# A minibinder against a photolyase/cryptochrome domain protein

Target, a photolyase/cryptochrome alpha/beta domain-containing protein from Quadrisphaera setariae: MRALGAAPTIAGVPRVVWLREDLHLSGNAAVGAAVAGAVADGDGRVVVLVPVEDERWASLPPQERARRLAVLRDLDDKVDGQLLFQHGDPAVVVPPVVRAAGATHVHVLGTGRPDDVATEEAVRSALDVPLVVHSDDDERGDRRDDALAALGRATFWMPVACHGYPAAP

Starting binder, 76 residues: MKVEFTQERVDNIAENFQIRLKFFLEEAKLNGKIVKKKDLIKEFEKFLERLYFYFSEEYRKELEKRVEEYIEEVLK

The predicted pose of the binder on its target:
């Protein structure tokens, strides 16, 4: 970790990436866009948010929960232990995180599935900033290499220096 | 950088760690591992090491208190 006493004083703002089933950084169009935007804005900070719905988690088969735990551990290692978990429905969880971070955009990887589209619209309705929905087609070939290079310039961040975190549900 | 202490901020950070601890315990159960208090303290220390520079001393002490209480509850 870079020395925190030298944190950026630039007027840039961080970005939030909301992860669902796409629990990876490399090859993730939403992550790449959030990183590129944060760096271009001069801040470079990205909040990586994973909402956790307890009933839904408990309903997963044990083998699937085990697989997800391994994936989450690997992801957390790649963001230097800064992965942000919050309990609750994304429409309840995402907006307070955006306010706490002072973020101007939320990035999410779209799936096209009706339930996911409905969730995206609920989150969008609760936000005062744009929700940008991405597609995997944007991360092919040369664009993938650019996104990987940008990851090295990002600072993954839990927004603890801002206003309060969202309350537990 | 130091974060101003408020009860809400301590509660929110503690929630993030509690979720992390729940996942750690679930993973241990799936692998048949016995978890001792020292293992949970190590997980908390790892979490704090990444966040130490963001907390005032008062904030850190309150967070440590909350986490210790949770660890004791889980091991009960």
């Amino acid at each position: 970790m870079r020395a925190l006493g030298a944190a950026p004083t630039i007027a840039g703002v961080p970005r939030v990436v909301w992860l669902r089933e796409d629990l990876h950084l490399s090859g993730n169009a939403a992550v790449g866009a959030a990183v590129a935007g944060a760096v271009a804005d001069g801040d470079g900070r990205v909040v990586v948010l994973v909402p956790v719905e307890d009933e839904r988690w408990a309903s997963l088969p044990p083998q699937e929960r085990a697989r997800r735990l391994a994936v989450l551990r690997d992801l957390d290692d790649k963001v230097d232990g800064q992965l942000l978990f919050q309990h609750g429905d994304p429409a309840v969880v995402v907006p307070p995180v955006v306010r706490a971070a002072g973020a101007t955009h939320v990035h999410v990887l779209g799936t096209g599935r009706p339930d996911d589209v409905a969730t995206e619209e609920a989150v969008r309705s609760a936000l005062d900033v744009p929700l940008v929905v991405h597609s995997d087609d944007d991360e092919r070939g040369d664009r993938r290499d650019d996104a990987l290079a940008a990851l090295g310039r990002a600072t993954f961040w839990m927004p603890v220096a801002c206003h309060g975190y969202p309350a537990a549900p | 950088m130091k974060v101003e202490f408020t009860q809400e901020r301590v509660d929110n950070i503690a929630e993030n760690f509690q979720i992390r601890l729940k996942f750690f315990l679930e993973e241990a159960k799936l692998n048949g591992k016995i978890v001792k208090k020292k293992d949970l303290i190590k997980e908390f220390e790892k979490f704090l090491e990444r966040l130490y520079f963001y907390f005032s001393e008062e904030y850190r002490k309150e967070l440590e208190k909350r986490v210790e209480e949770y660890i004791e509850e889980v091991l009960k």

The site comprised a target strand spanning L84 to H87, neighboring helices bearing W57, L69, R73 and D76, and adjoining loops. The binder met it mainly through helix 1. All structures and outcomes reported here are model predictions, unverified by experiment. Each trial modified the best design so far, called the current lead.

## Helix 1 at the center of the site

Trial 1 combined I19->T + R20->S. Binder I19 had rested against target F85, Q86 and H87. Binder R20 had formed a salt bridge with target D76, hydrogen-bonded to the backbone of G81 and L83, and lain against F85. Predicted binding came out far weaker than for the starting design. No reliable pose emerged, and the two effects could not be separated.

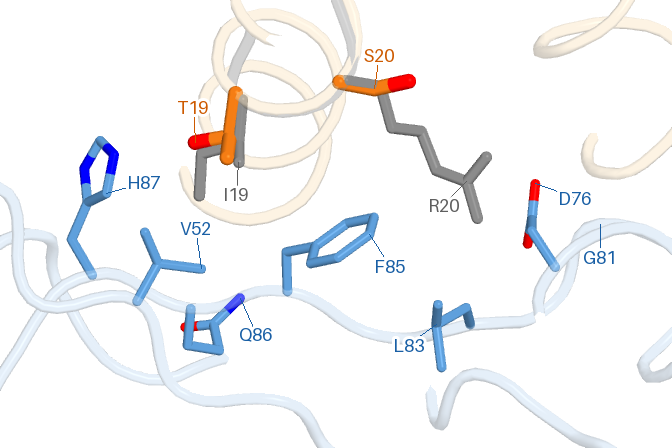
I19->T + R20->S laid onto the earlier pose near target D76, F85 and H87, with old side chains gray, new ones orange and target residues blue. Dashes in these pictures mark polar contacts in a single prediction; the text follows the consensus of the predictions, so the two can differ.

Trial 2 made the replacement E27->V, at a glutamate paired with target R73. The variant was predicted to bind worse and was dropped. Its placement was uncertain, plausibly because valine cannot complement the arginine's charge.

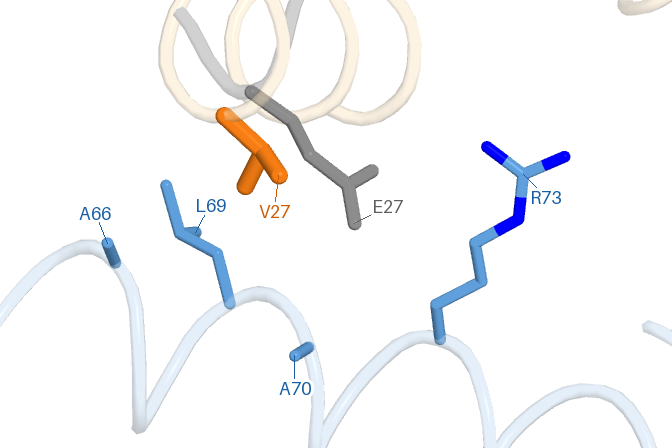
E27->V near target A66, L69 and R73.

Trial 3 introduced R20->H alone, at the arginine linking target D76 to the G81 and L83 backbone. The modelled interaction was far weaker than that of the current lead, with no dependable pose. Histidine, shorter and mostly neutral, probably could not reproduce that network.

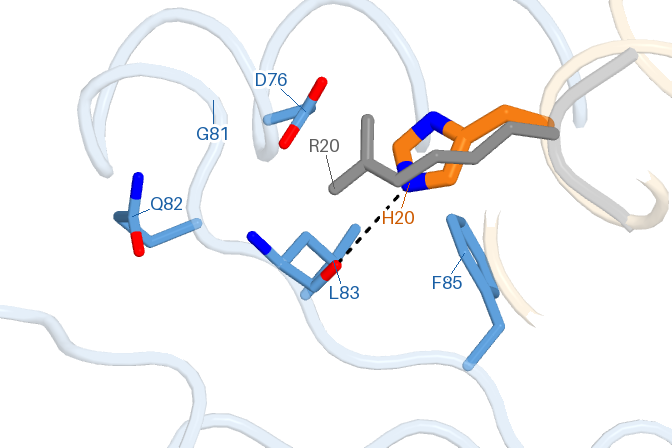
R20->H near target D76, G81, L83 and F85.

Trial 4 paired R9->L + R20->Y, changing the same arginine and another that grazed target H163, G164 and Y165. The prediction was a severely impaired binder, which could not be placed with confidence. Loss of the R20 charge was a likely cause, although R9->L was not isolated here.

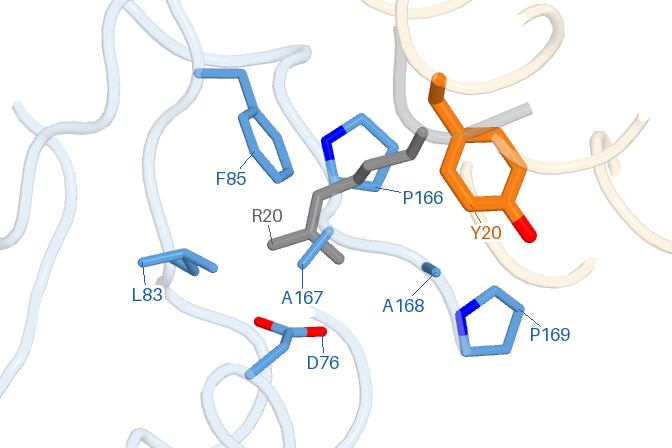
R20->Y near target D76, L83, F85 and P166.

Trial 5 tested F23->Y, at a ring nestled among target V52, W57, L69, L72 and F85. Computed binding came out far weaker, and no convincing pose remained. This nonpolar pocket probably offered neither room nor a hydrogen-bond partner for the added hydroxyl.

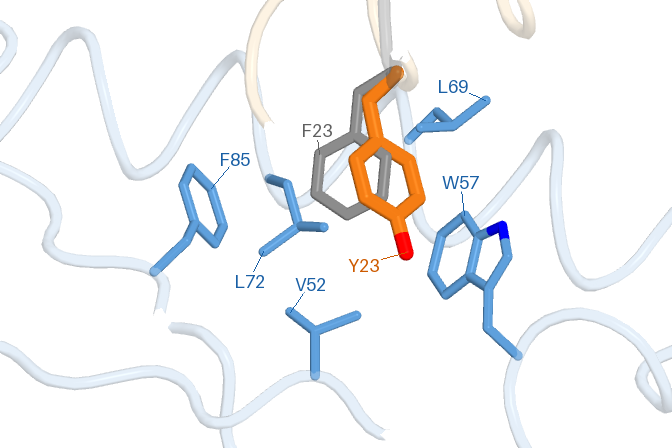
F23->Y laid onto the earlier pose among target V52, W57, L69, L72 and F85.

## Helix 2, the following loop and their helix 1 neighbors

Trial 6 made the replacement Y52->R at a binder loop residue with no persistent target contact. The variant was predicted to bind better and became the current lead. The arginine had no lasting partner either, so the contacts did not explain the gain, though attraction to nearby target D80 was possible.

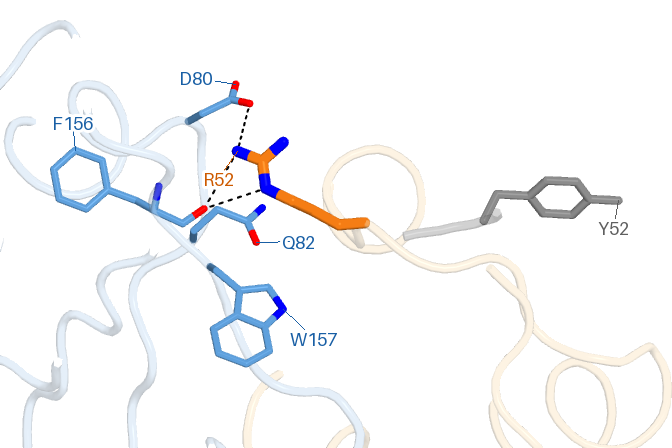
Y52->R near target D80, Q82 and F156, with the old binder laid onto the new pose.

Trial 7 combined F23->I + L30->M. Binder F23 had occupied the nonpolar pocket, and L30 had touched target A66. The modelled interaction was far weaker than that of the current lead and lacked a credible pose. Together with trial 5, this suggested a pocket closely fitted to phenylalanine, although the methionine's share was unresolved.

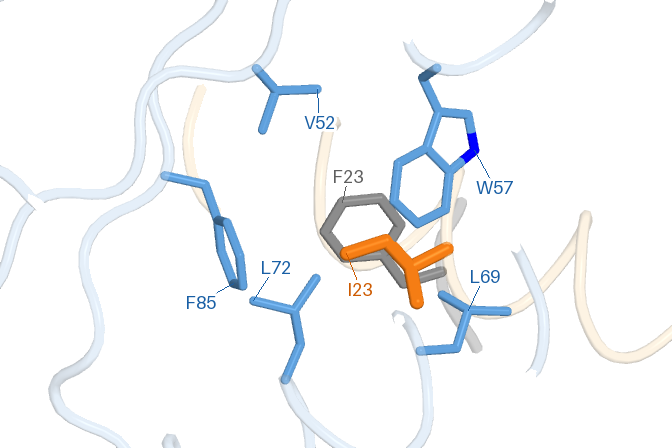
F23->I among target V52, W57, L69, L72 and F85.

Trial 8 tested R50->S in helix 2. In the current lead, this arginine lay against target G81 and made a backbone hydrogen bond with Q82. The prediction was an equivalent binder, and it was not adopted. Serine only brushed Q82 and the binder repositioned, suggesting that the long side chain was dispensable.

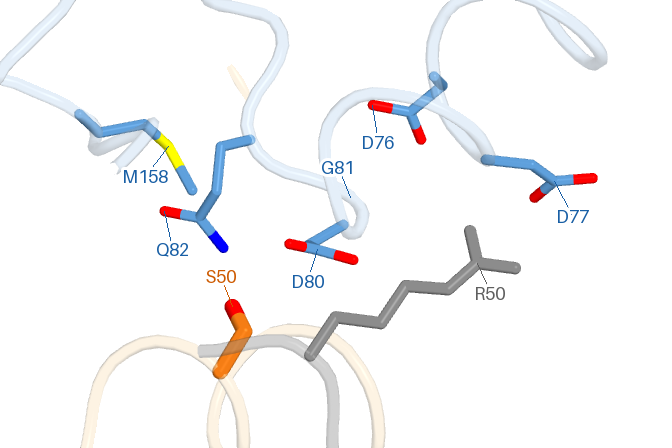
R50->S near target D80, G81 and Q82.

Trial 9 paired R20->V + L51->T. Binder R20 still bridged target D76 and the nearby backbone, while L51 made slight contact with target M158. Predicted binding came out far weaker, without a trustworthy pose. L51->T was not tested alone, but serine, histidine, tyrosine and valine at position 20 had now all accompanied large losses, pointing to a need for arginine's reach and charge.

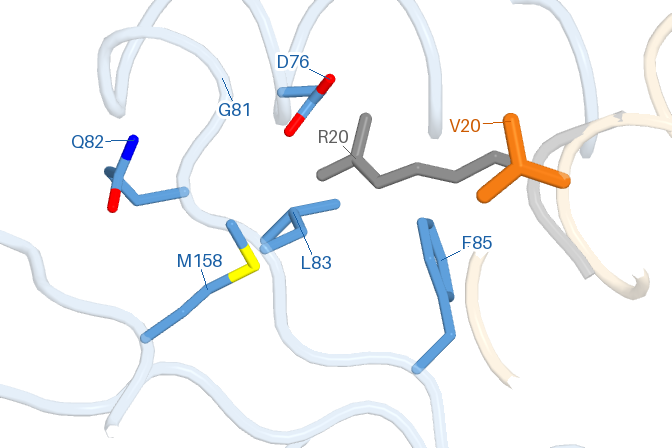
R20->V laid onto the earlier pose near target D76, G81, L83 and F85.

## The ends of helix 1 and the binder loop

Trial 10 combined E8->S + L30->M, at residues that touched target H163 and A66, respectively. The variant was predicted to bind better, and both replacements were carried forward. In an adjusted pose, binder S8 had no regular partner, M30 lay across target R65, A66 and L69, and binder E27 also reached L69. The longer, flexible methionine may have covered this helix better, though neither replacement was isolated. The result made F23->I the likelier cause of the loss in trial 7.

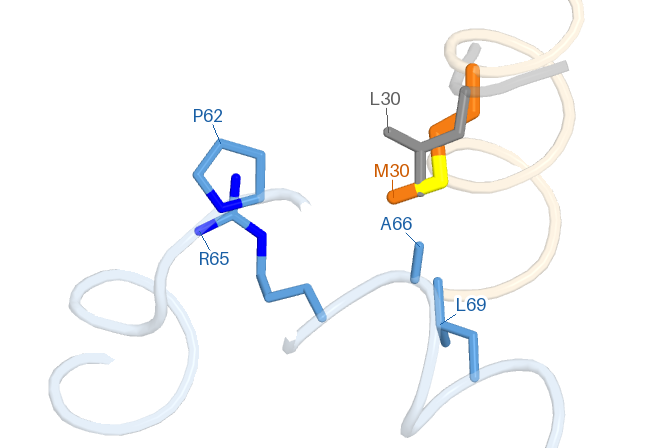
L30->M near target P62, R65, A66 and L69.

Trial 11 paired I13->L + R52->Y. Binder I13 had contacted target M158 and V160. By this stage, binder R52 formed a salt bridge with target D80, touched Q82 and hydrogen-bonded to the F156 backbone. The modelled interaction was weaker than that of the current lead, which was retained.

The binder moved, L13 had no stable contact, and Y52 touched target Q82 and made a backbone-to-backbone hydrogen bond with G5. Hydrogen bonds from binder N12 to target Q86 and from binder N16 to target L83 disappeared. Losing the salt bridge probably contributed, consistent with trial 6, but I13->L may also have mattered.

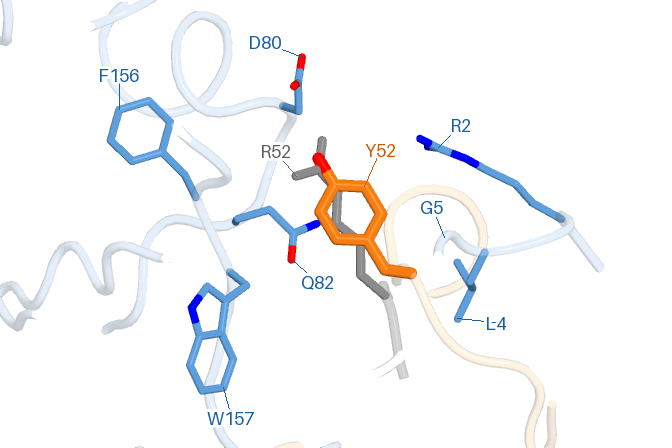
R52->Y near target G5, D80, Q82 and F156.

## Helix 1 along the target strand

Trial 12 combined N12->I + E15->N + I19->T. Binder N12 had met target Q86 through side-chain contact and a backbone hydrogen bond. Binder E15 had touched target Q86 and H87 and bonded to the H87 backbone, while I19 lay along F85 to H87. The prediction was a greatly improved binder, which became the current lead.

Binder I12 kept the Q86 bond and settled against target L84, P96 and V97. Binder N15 hydrogen-bonded to Q86 and the H87 backbone. Binder T19 also bonded to that backbone while touching target V52 and F85. Elsewhere, binder R9 gained a hydrogen bond to the target A100 backbone, while binder N16 lost its bond to L83 and binder F47 left M158.

Covering a nonpolar patch while giving the strand short polar partners plausibly explained the gain, though no single replacement could be credited. The presence of I19->T here also implicated R20->S in trial 1.

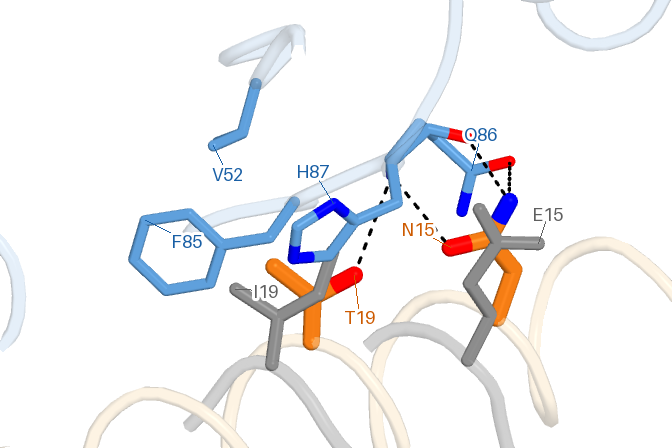
E15->N + I19->T beside target V52, F85, Q86 and H87.

## Side chains along helices 1 and 2

Trial 13 tested R9->L alone, at the arginine now touching target A100 and bonded to its backbone. Predicted binding came out about equal, and the current lead stood. Leucine met target V160 in an altered pose, perhaps trading one modest contact for another. This supported R20->Y as the main problem in trial 4.

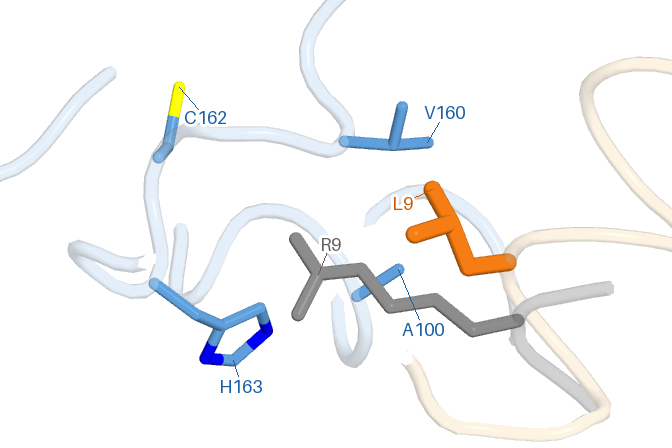
R9->L near target A100, V160 and H163.

Trial 14 introduced K22->D. The binder lysine, initially salt-bridged to target D54, now only skimmed D54 and H87. The variant showed neither gain nor loss in predicted binding and was set aside. Aspartate hydrogen-bonded to H87, but tolerance of the charge reversal suggested that this position contributed little.

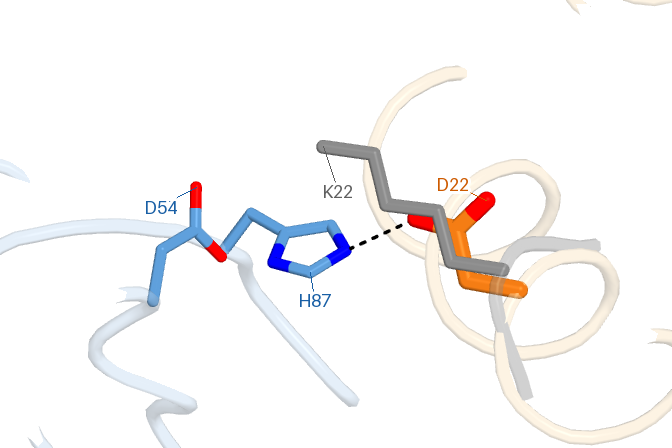
K22->D near target D54 and H87.

Trial 15 made the replacement K38->S at a helix 2 residue with no sustained target contact. The modelled interaction matched that of the current lead, which was kept. Serine likewise stayed clear of the target, probably explaining the neutral result, although the binder moved and its F47 regained target M158.

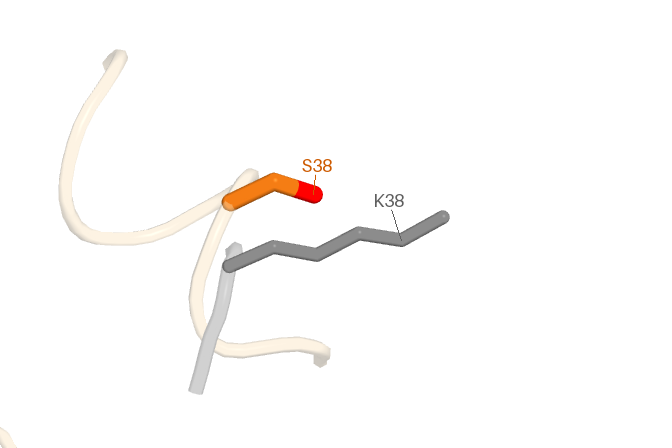
K38->S, with no target residue close enough to be drawn.

Trial 16 combined N16->D + Q18->K + K22->D. Binder N16 had touched target L84 and hydrogen-bonded to the F85 backbone, Q18 had no consistent partner, and K22 lightly contacted target D54 and H87. The prediction was an equivalent binder, and it was not adopted. Despite a change in pose, binder D16 preserved the asparagine's contacts, probably through its similar shape. Binder K18 grazed target H87, and D22 again bonded to it.

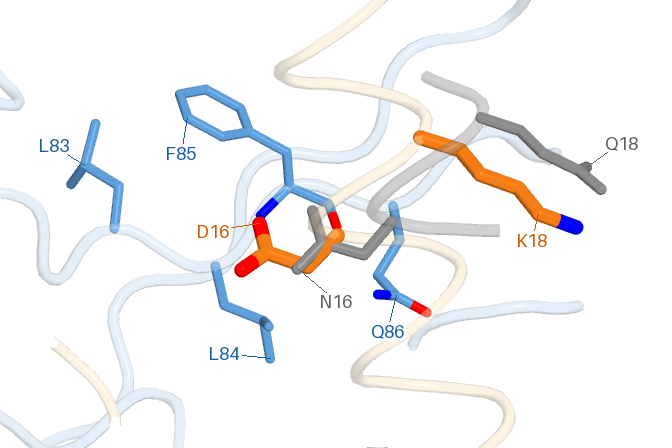
N16->D + Q18->K near target L83, L84, F85 and Q86.

## The complete interface

The best design overall came from trial 12 and carried E8->S + N12->I + E15->N + I19->T + L30->M + Y52->R. Its interface was modelled with confidence, and its predicted binding was far stronger than that of the starting design.

Final binder: MKVEFTQSRVDIIANNFQTRLKFFLEEAKMNGKIVKKKDLIKEFEKFLERLRFYFSEEYRKELEKRVEEYIEEVLK

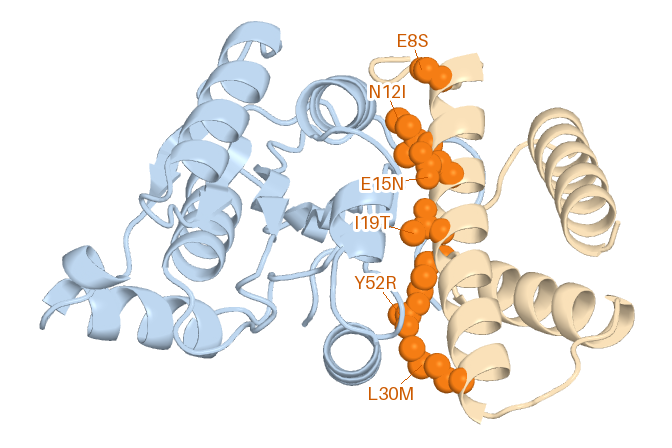
The final complex, with the target pale blue, the binder pale orange and side chains that differ from the start as orange spheres.

The predictions favored arginine at binder position 20, spanning target D76 and the G81 and L83 backbone, and phenylalanine at 23, filling the pocket around target W57, L69 and F85. They also favored complementary charges: glutamate at binder 27 against target R73, and arginine at binder 52 near target D80. Binder E26 engaged target W57 and R65 but was never varied.

Along the target strand, the favored combination was a nonpolar residue at binder 12 with short hydrogen-bonding residues at 15 and 19, while 16 accepted asparagine or aspartate. Methionine at binder 30, against target R65, A66 and L69, was favored together with serine at 8. Binder positions 9, 18, 22, 38 and 50 tolerated the replacements tried. The predictions argued against replacing binder R20, adding a hydroxyl to F23 or removing its ring, and giving up the charges at 27 and 52.